# Shaping an antibody against Immunity protein 53

The starting design is an antibody Fv modelled against Immunity protein 53 from Bacillales.

Target sequence: MRKYVKLEVPEVNIHPLRITEGWKVNYNNFFEIDPRNLEPDDDCWFMFTESLLQLYHEKSSITLDLGWNLDISPDGNYLVWIIKNMDWENPIHEFTSDNYKKVIEYIEFHLKQITFTW

Starting design: VH: EVQLVQSGAEVKKPGESLKISCKGSGYRFLFFNIGWVRQMPGKGLEWMGDINPINGFTTYSEKFKVQVTISADKSISTAYLQWSSLKASDTAMYYCARLKIQQPSSGEIQTSYWGQGTLVTVSS VL: DIVMTQTPLSLSVTPGQPASISCRSSQSVLAKIRRSYLHWYLQKPGQSPQLLIYKASNRASGVPDRFSGSGSGTDFTLKISRVEAEDVGVYYCSQEFNLKYTFGQGTKVEIK

The two are predicted to dock like this:
């Protein structure tokens, strides 16, 4: 019976986000992979999980959270939540898109806004 | 078949260092986090932390954050749990586990898998 | 931090009789987030834990239909309709949230 003992490591990099002052990185698995460029059976879909990026701004108690809604599915979308005081039931901002560039723009806009507000 | 194989039992003295291992096989190692779970003698399960083998990002339980180091060597599909200075209270069974449950768009649901455990005994 | 509280902590059951284990989370399991899930595990004597129920109510592969899970929000229940000798062990609920896991204290199930 053949077994896969060693995986080929894909050459992927974390997206170089412009994270402004005051933000702590809780985790970052947001890779430079545009989902629009992936075939439905691409192995890279395993990198599109529900927990991609989480940033915490201590002064404001605001969390910026990015995930792929419909875990590891080509039919999913990016979901960005901005949460105050750990109130996950009532996000203060929510954004859904499959567009990699729009998601980056949305995230970086709010990082800057929150840094300069607080 | 998915397997998580851990290194063998350890008998140590307080103050010694230790690194135990967990080798994954039968699945795409890079696509799943590996967690570590402690079980003290006669006690329940305690999640210690997790690692993403692609980039080495770790998430720790607050209880264990400064007590242990979790790492991985993706070239040999292996995760590690490491102490710089063992205490008698570190005497426990340690499991590695693939805990995340995921449903790919096609194919079988990806369930949890647990290693066989590594018994660590720390006594003077 | 999330705290998972199980009741009872110990349960002695006559073979063939039902058993019920409760689990309460200090943080609501919010299915709409898709990152907040409740699971049940069994650790049989001398063995590693094994998954029984995932995402509150789904049986893992090979788990007999006498096991069922239910609940939402903060309160969850695992039921065994007819306890058998092979069901002996310690049962744990667990909450998965944002790459972190928390286990309950465990419920030891014995045959009397």
């Amino acid at each position: 019976m053949r077994k896969y003992v060693k995986l080929e490591v894909p050459e992927v990099n974390i997206h170089p986000l412009r994270i402004t002052e005051g933000w702590k990185v809780n985790y970052n698995n947001f890779f430079e992979i545009d989902p629009r460029n992936l075939e439905p059976d691409d192995d890279c879909w395993f990198m599109f999980t529900e927990s991609l990026l989480q940033l915490y701004h201590e002064k404001s108690s605001i969390t910026l959270d990015l995930g792929w809604n419909l875990d590891i599915s080509p039919d999913g979308n990016y979901l960005v939540w901005i949460i105050k005081n750990m109130d996950w039931e009532n996000p203060i901002h929510e954004f859904t898109s499959d567009n990699y560039k729009k998601v980056i723009e949305y995230i970086e806009f709010h990082l800057k806004q929150i840094t300069f507000t607080w | 078949e998915v397997q998580l194989v851990q290194s063998g039992a350890e008998v140590k003295k307080p103050g010694e260092s230790l690194k135990i291992s967990c080798k994954g096989s039968g699945y795409r190692f890079l696509f799943f986090n590996i967690g570590w779970v402690r079980q003290m003698p006669g006690k329940g399960l305690e999640w210690m932390g997790d690692i993403n083998p692609i980039n080495g990002f770790t998430t720790y339980s607050e209880k264990f954050k400064v007590q242990v180091t979790i790492s991985a060597d993706k070239s040999i599909s292996t995760a590690y749990l490491q102490w710089s200075s063992l205490k008698a209270s570190d005497t426990a069974m340690y499991y590695c586990a693939r805990l995340k449950i995921q449903q790919p768009s096609s194919g079988e649901i990806q369930t949890s898998y647990w290693g066989q455990g590594t018994l660590v005994t720390v006594s003077s | 931090d999330i705290v998972m509280t199980q009741t009872p902590l110990s349960l002695s059951v006559t073979p063939g009789q039902p058993a019920s284990i409760s689990c309460r989370s200090s943080q609501s399991v919010l299915a709409k987030i898709r990152r907040s899930y409740l699971h049940w595990y069994l650790q049989k004597p001398g063995q590693s834990p094994q998954l029984l129920i995932y995402k509150a109510s789904n049986r893992a592969s090979g788990v007999p239909d006498r096991f069922s899970g239910s609940g939402s929000g903060t309160d969850f229940t695992l039921k065994i309709s007819r306890v058998e000798a092979e069901d002996v062990g310690v049962y744990y609920c667990s909450q998965e949230f944002n790459l972190k896991y928390t286990f309950g204290q465990g419920t030891k199930v014995e045959i009397k």

Numbering runs sequentially along each chain, and antibody residues are marked heavy or light. The heavy loops cover the target's helical patch around D43, F46 and M47 and reach N29 and I72, while the light loops sit over target E50, D65 and W88. All structures and outcomes here are computed, and none has been confirmed by experiment. Each step modifies the template, the best design so far.

## Step 1

Heavy R28 forms a salt bridge with target D43. What does R28K do?

Result: Predicted binding is unchanged, and the template stays. Lysine keeps the bridge, so either positive side chain seems to serve.

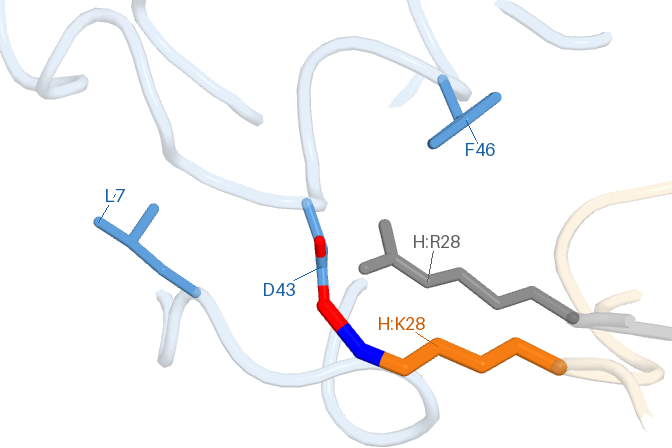
Heavy R28K, old side chain gray and new orange, with target L7, D43 and F46 in blue. These views use one predicted model apiece and draw its polar contacts as dashes; only those that persist from model to model count as bonds in the text.

## Step 2

Heavy I54 rests against target F31 and M47. How does I54L fare?

Result: It scores level with the template and is not kept. Leucine, similarly hydrophobic, retains target F31 but not M47, while light K32 picks up target E89.

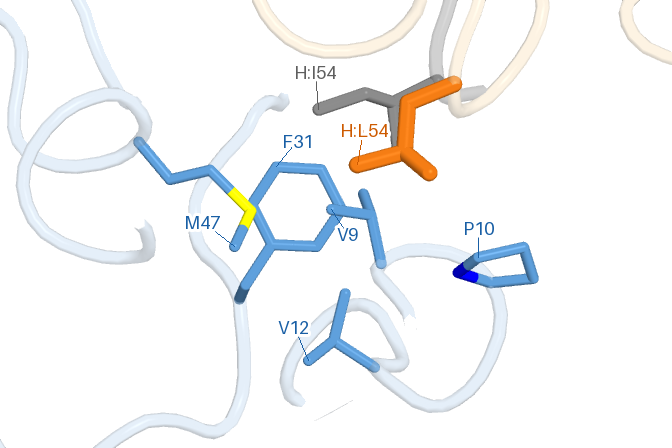
Heavy I54L near target V9, F31 and M47.

## Step 3

Light R35 bridges to target D65 and lies against target E50, hydrogen-bonding to its backbone. What follows from R35E?

Result: Predicted binding is improved, and this becomes the template. The glutamate has no steady contact, but light K32 now pairs with target D65, bonds to S51 and touches W81. Removing the arginine may free this acidic site for the lysine.

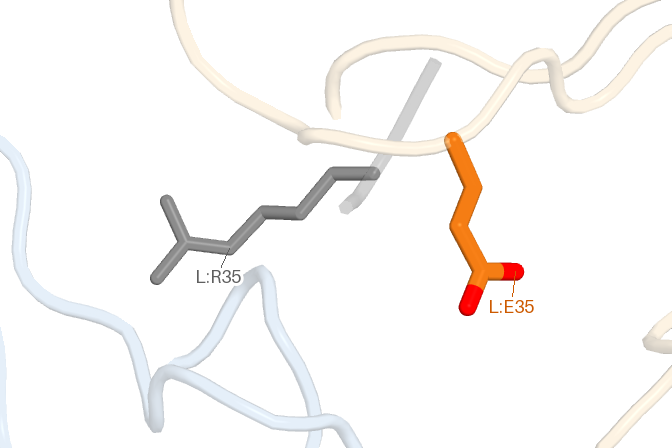
Light R35E, with the old binder laid onto the new pose.

## Step 4

Heavy I101, in CDR-H3, has no lasting contact with the target. Does I101L matter?

Result: The modelled interaction gets much weaker. Leucine makes no steady contact either, yet heavy N55, Q102 and Q110 lose contacts with target N29, D71 and F46, respectively. Isoleucine's branching may support the loop's shape.

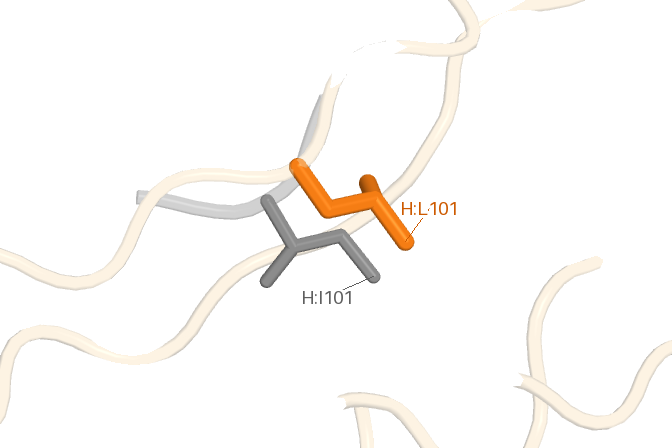
Heavy I101L, with no target residue close enough to draw.

## Step 5

Light Y37 hydrogen-bonds to target E50, and light L99 lies against target Y27 and S51. What do Y37D and L99Y do together?

Result: The pair scores below the template. The new tyrosine adds hydrogen bonds to target T49 and the S51 backbone, but the aspartate puts negative charge beside target E50, and heavy N55 loses its bond to target N29. Neither substitution can be singled out.

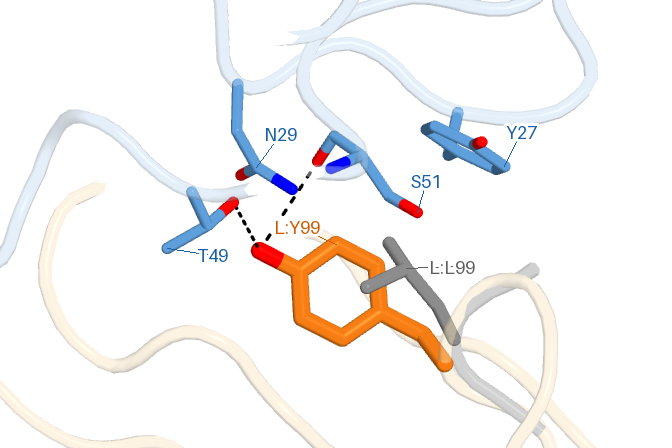
Light L99Y near target Y27, N29, T49 and S51.

## Step 6

Heavy R28 pairs with target D43, and light I33 leans on target E50. How does heavy R28K fare alongside light I33Y?

Result: The design is predicted to bind more tightly, and both substitutions join the template. The tyrosine keeps target E50 and adds a hydrogen bond to S51, while the lysine only grazes target K6. Heavy F31 gains target C44, and light K32 leaves target W81. Given step 1, the tyrosine is the likelier contributor, though it is not tested alone.

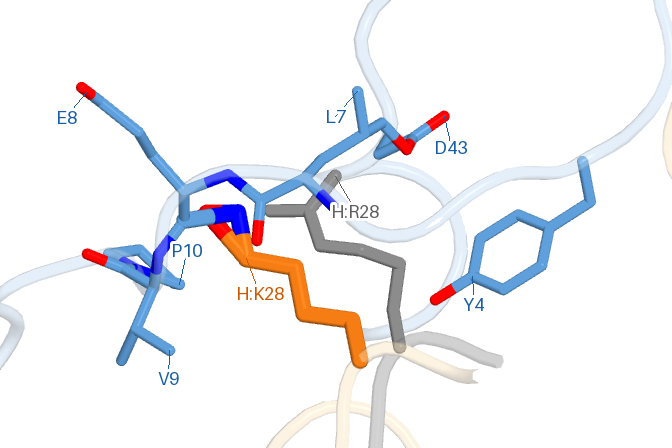
Heavy R28K near target Y4, L7, V9 and D43.

## Step 7

Light A31 nestles against target W81, W88 and E89. What is the effect of A31N?

Result: Predicted binding is sharply reduced. Asparagine trades those contacts for a hydrogen bond to target E50, and light K32 loses its bond to target Y27. A larger, polar side chain probably fits poorly against the tryptophans.

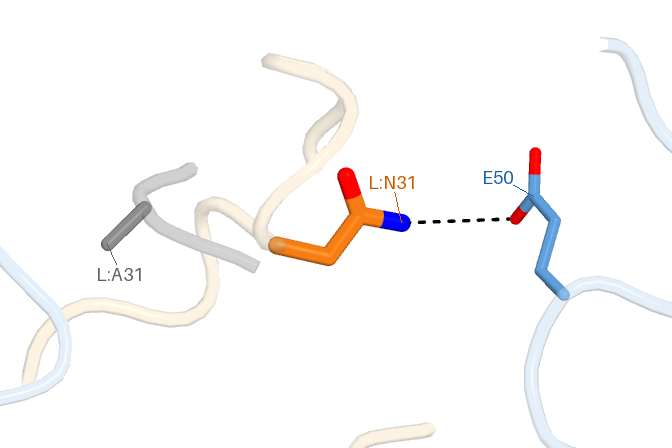
Light A31N near target E50, with the old binder laid onto the new pose.

## Step 8

Heavy Q102 hydrogen-bonds to target D71 and touches I72. What happens with Q102K?

Result: It scores far below the template. The pose shifts, lysine merely brushes target F46, D71 and I72, and heavy F32 and N55 lose contacts. Although its charge complements target D71, the longer side chain seems hard to accommodate.

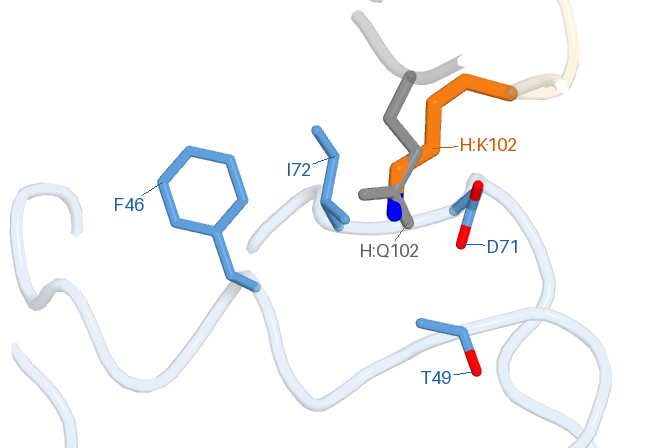
Heavy Q102K near target F46, T49, D71 and I72.

## Step 9

Heavy I101 lacks a steady partner, and heavy Q103 skims target D71 and I72. What comes of I101L with Q103N?

Result: The combination is computed to be strongly unfavorable. Both new residues graze target D71, while heavy Q102 loses its bond there and heavy P104 leaves target F46. Step 4 suggests that I101L could be enough to explain the drop.

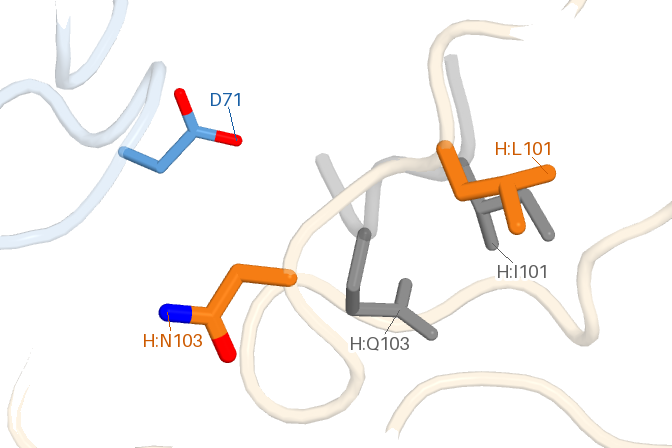
Heavy I101L and Q103N near target D71.

## Step 10

Heavy I54 contacts target F31 and M47, while light K100 has no regular target contact. How do heavy I54L and light K100P perform?

Result: They score far below the template, and the antibody can no longer be placed reliably. Since I54L alone is neutral in step 2, suspicion falls on the proline, whose constrained backbone may distort CDR-L3.

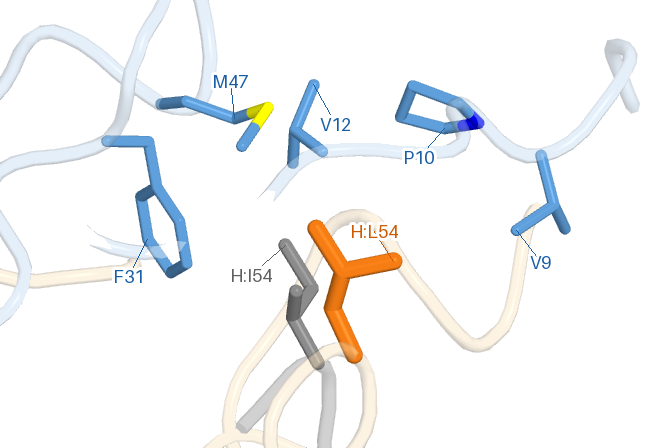
Heavy I54L near target F31 and M47, with the variant laid onto the earlier pose.

## Step 11

Heavy Q103 makes only glancing contact with target D71 and I72. What does Q103V change?

Result: Predicted binding is about the same, so the template stays. Valine just reaches target I72. The bond from heavy Q102 to target D71 and the contact of heavy P104 with target F46 both disappear, so those losses alone seem not to explain the earlier drops.

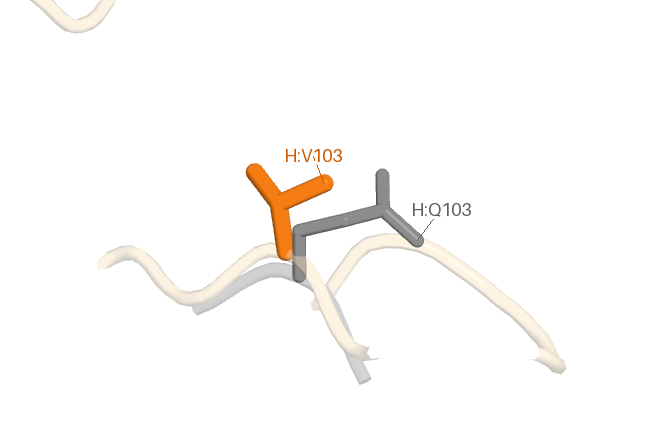
Heavy Q103V, with no target residue close enough to draw.

## Step 12

Light K32 bridges to target D65, hydrogen-bonds to Y27 and S51, and lies along W88. How does K32E fare?

Result: The variant is predicted to bind far more weakly. Glutamate gives up all these contacts and only grazes target W81, while light Y33 loses its bond to target S51. The site appears to call for a positive hydrogen-bond donor.

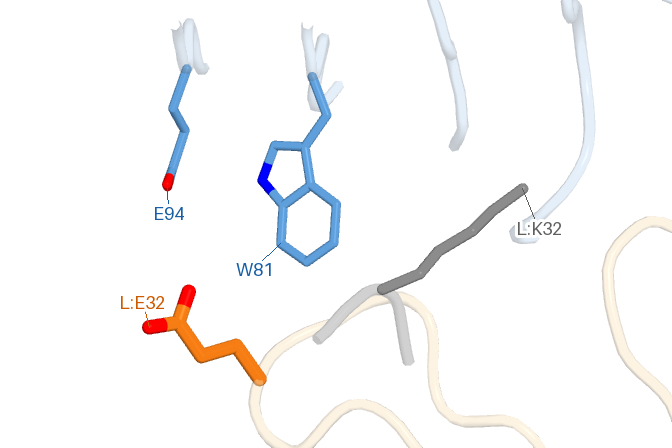
Light K32E near target W81 and E94, with the old binder laid onto the new pose.

## Step 13

Neither heavy Y27 nor light E96 consistently touches the target. What do heavy Y27K and light E96N bring?

Result: Predicted binding is greatly reduced. The lysine reaches target L7 and bridges to D43, while the asparagine finds no partner. The pose shifts, and heavy F31, I54 and N55 lose contacts. Either original residue may support the antibody's own loops.

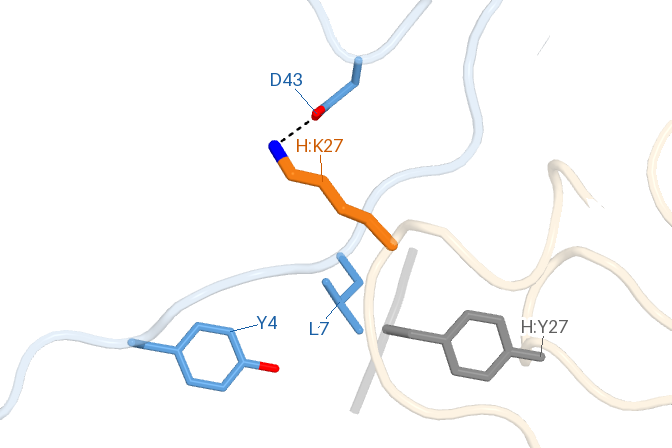
Heavy Y27K near target Y4, L7 and D43.

## Step 14

Heavy Q102 bonds to target D71 and rests on I72, while heavy Q103 brushes both. What about Q102K with Q103N?

Result: The modelled interaction gets weaker. Lysine keeps target I72 but forms no bond to D71. The drop is smaller than with Q102K alone, so the shorter neighbor may help the loop accommodate it.

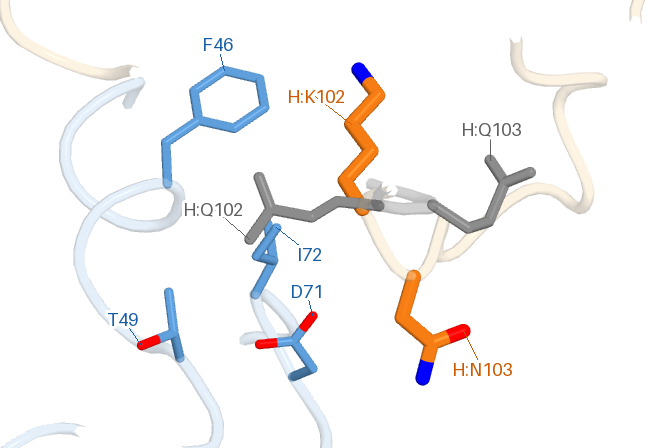
Heavy Q102K and Q103N near target F46, T49, D71 and I72.

## Step 15

Heavy N55 hydrogen-bonds to target N29 and the N28 backbone, and touches target F31. What does N55S do?

Result: It scores above the template and is carried forward. Serine gives up the backbone bond but keeps target N29 and F31 and adds I14, while heavy N52 settles against target N29. The smaller polar side chain probably lets CDR-H2 sit closer.

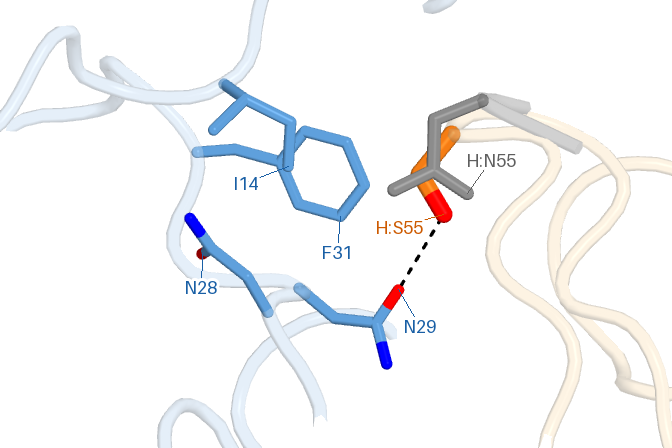
Heavy N55S near target I14, N28, N29 and F31.

## Step 16

Light N98 hydrogen-bonds to target Q54. How does N98V compare?

Result: It is computed to be highly unfavorable. Valine's side chain cannot make that bond and lies against target W88 instead. Light A31 loses target W88 and E89, and heavy K100 loses its bridge to target E50, suggesting that the asparagine helps position the neighboring loops.

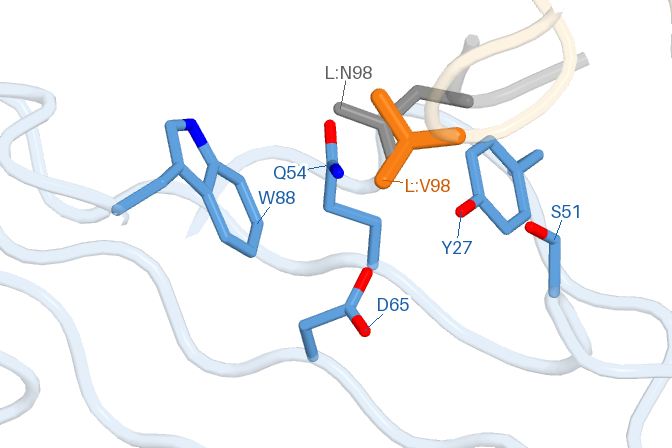
Light N98V near target Y27, Q54 and W88.

## Step 17

Light Y37 rests on target E50 and hydrogen-bonds to it. What follows from Y37E?

Result: Predicted binding is essentially unchanged, and the template stays. Glutamate puts a like charge beside target E50, and the contacts do not explain why this is tolerated. Repulsion alone is therefore a doubtful explanation for step 5.

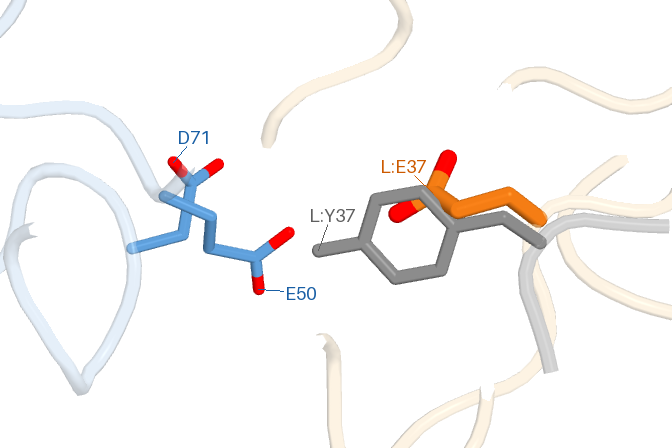
Light Y37E near target E50 and D71.

## What does this target want from a binder?

The best design comes from step 15 and carries heavy R28K and N55S with light I33Y and R35E. It scores far above the start, with a confidently predicted interface in which heavy K28 bridges to target D43.

Final design: VH: EVQLVQSGAEVKKPGESLKISCKGSGYKFLFFNIGWVRQMPGKGLEWMGDINPISGFTTYSEKFKVQVTISADKSISTAYLQWSSLKASDTAMYYCARLKIQQPSSGEIQTSYWGQGTLVTVSS VL: DIVMTQTPLSLSVTPGQPASISCRSSQSVLAKYRESYLHWYLQKPGQSPQLLIYKASNRASGVPDRFSGSGSGTDFTLKISRVEAEDVGVYYCSQEFNLKYTFGQGTKVEIK

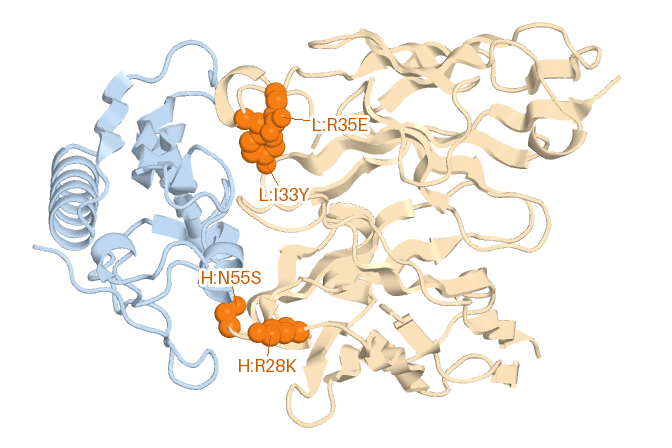
The final complex, target pale blue and binder pale orange, with side chains that differ from the start as orange spheres.

On the light chain, the predictions favor lysine at 32 for target D65, with glutamate rather than arginine at 35. They also favor a small residue at 31 against target W88 and a hydrogen-bonding one at 98 for target Q54. Tyrosine at light 33, adopted as part of a pair, spans target E50 and S51.

On the heavy chain, they favor a small polar residue at 55 beside target N29 and glutamine over lysine at 102. Hydrophobic heavy F31, F32, I54 and P104 cover the patch around target F46 and M47, and heavy K100 pairs with target E50, though of these only I54 is varied.

The predictions argue against reversing the charge at light 32, placing asparagine at light 31 or making light 98 hydrophobic. They also counsel care with loop residues that lack target contacts, since at heavy 101 even isoleucine to leucine greatly weakens predicted binding.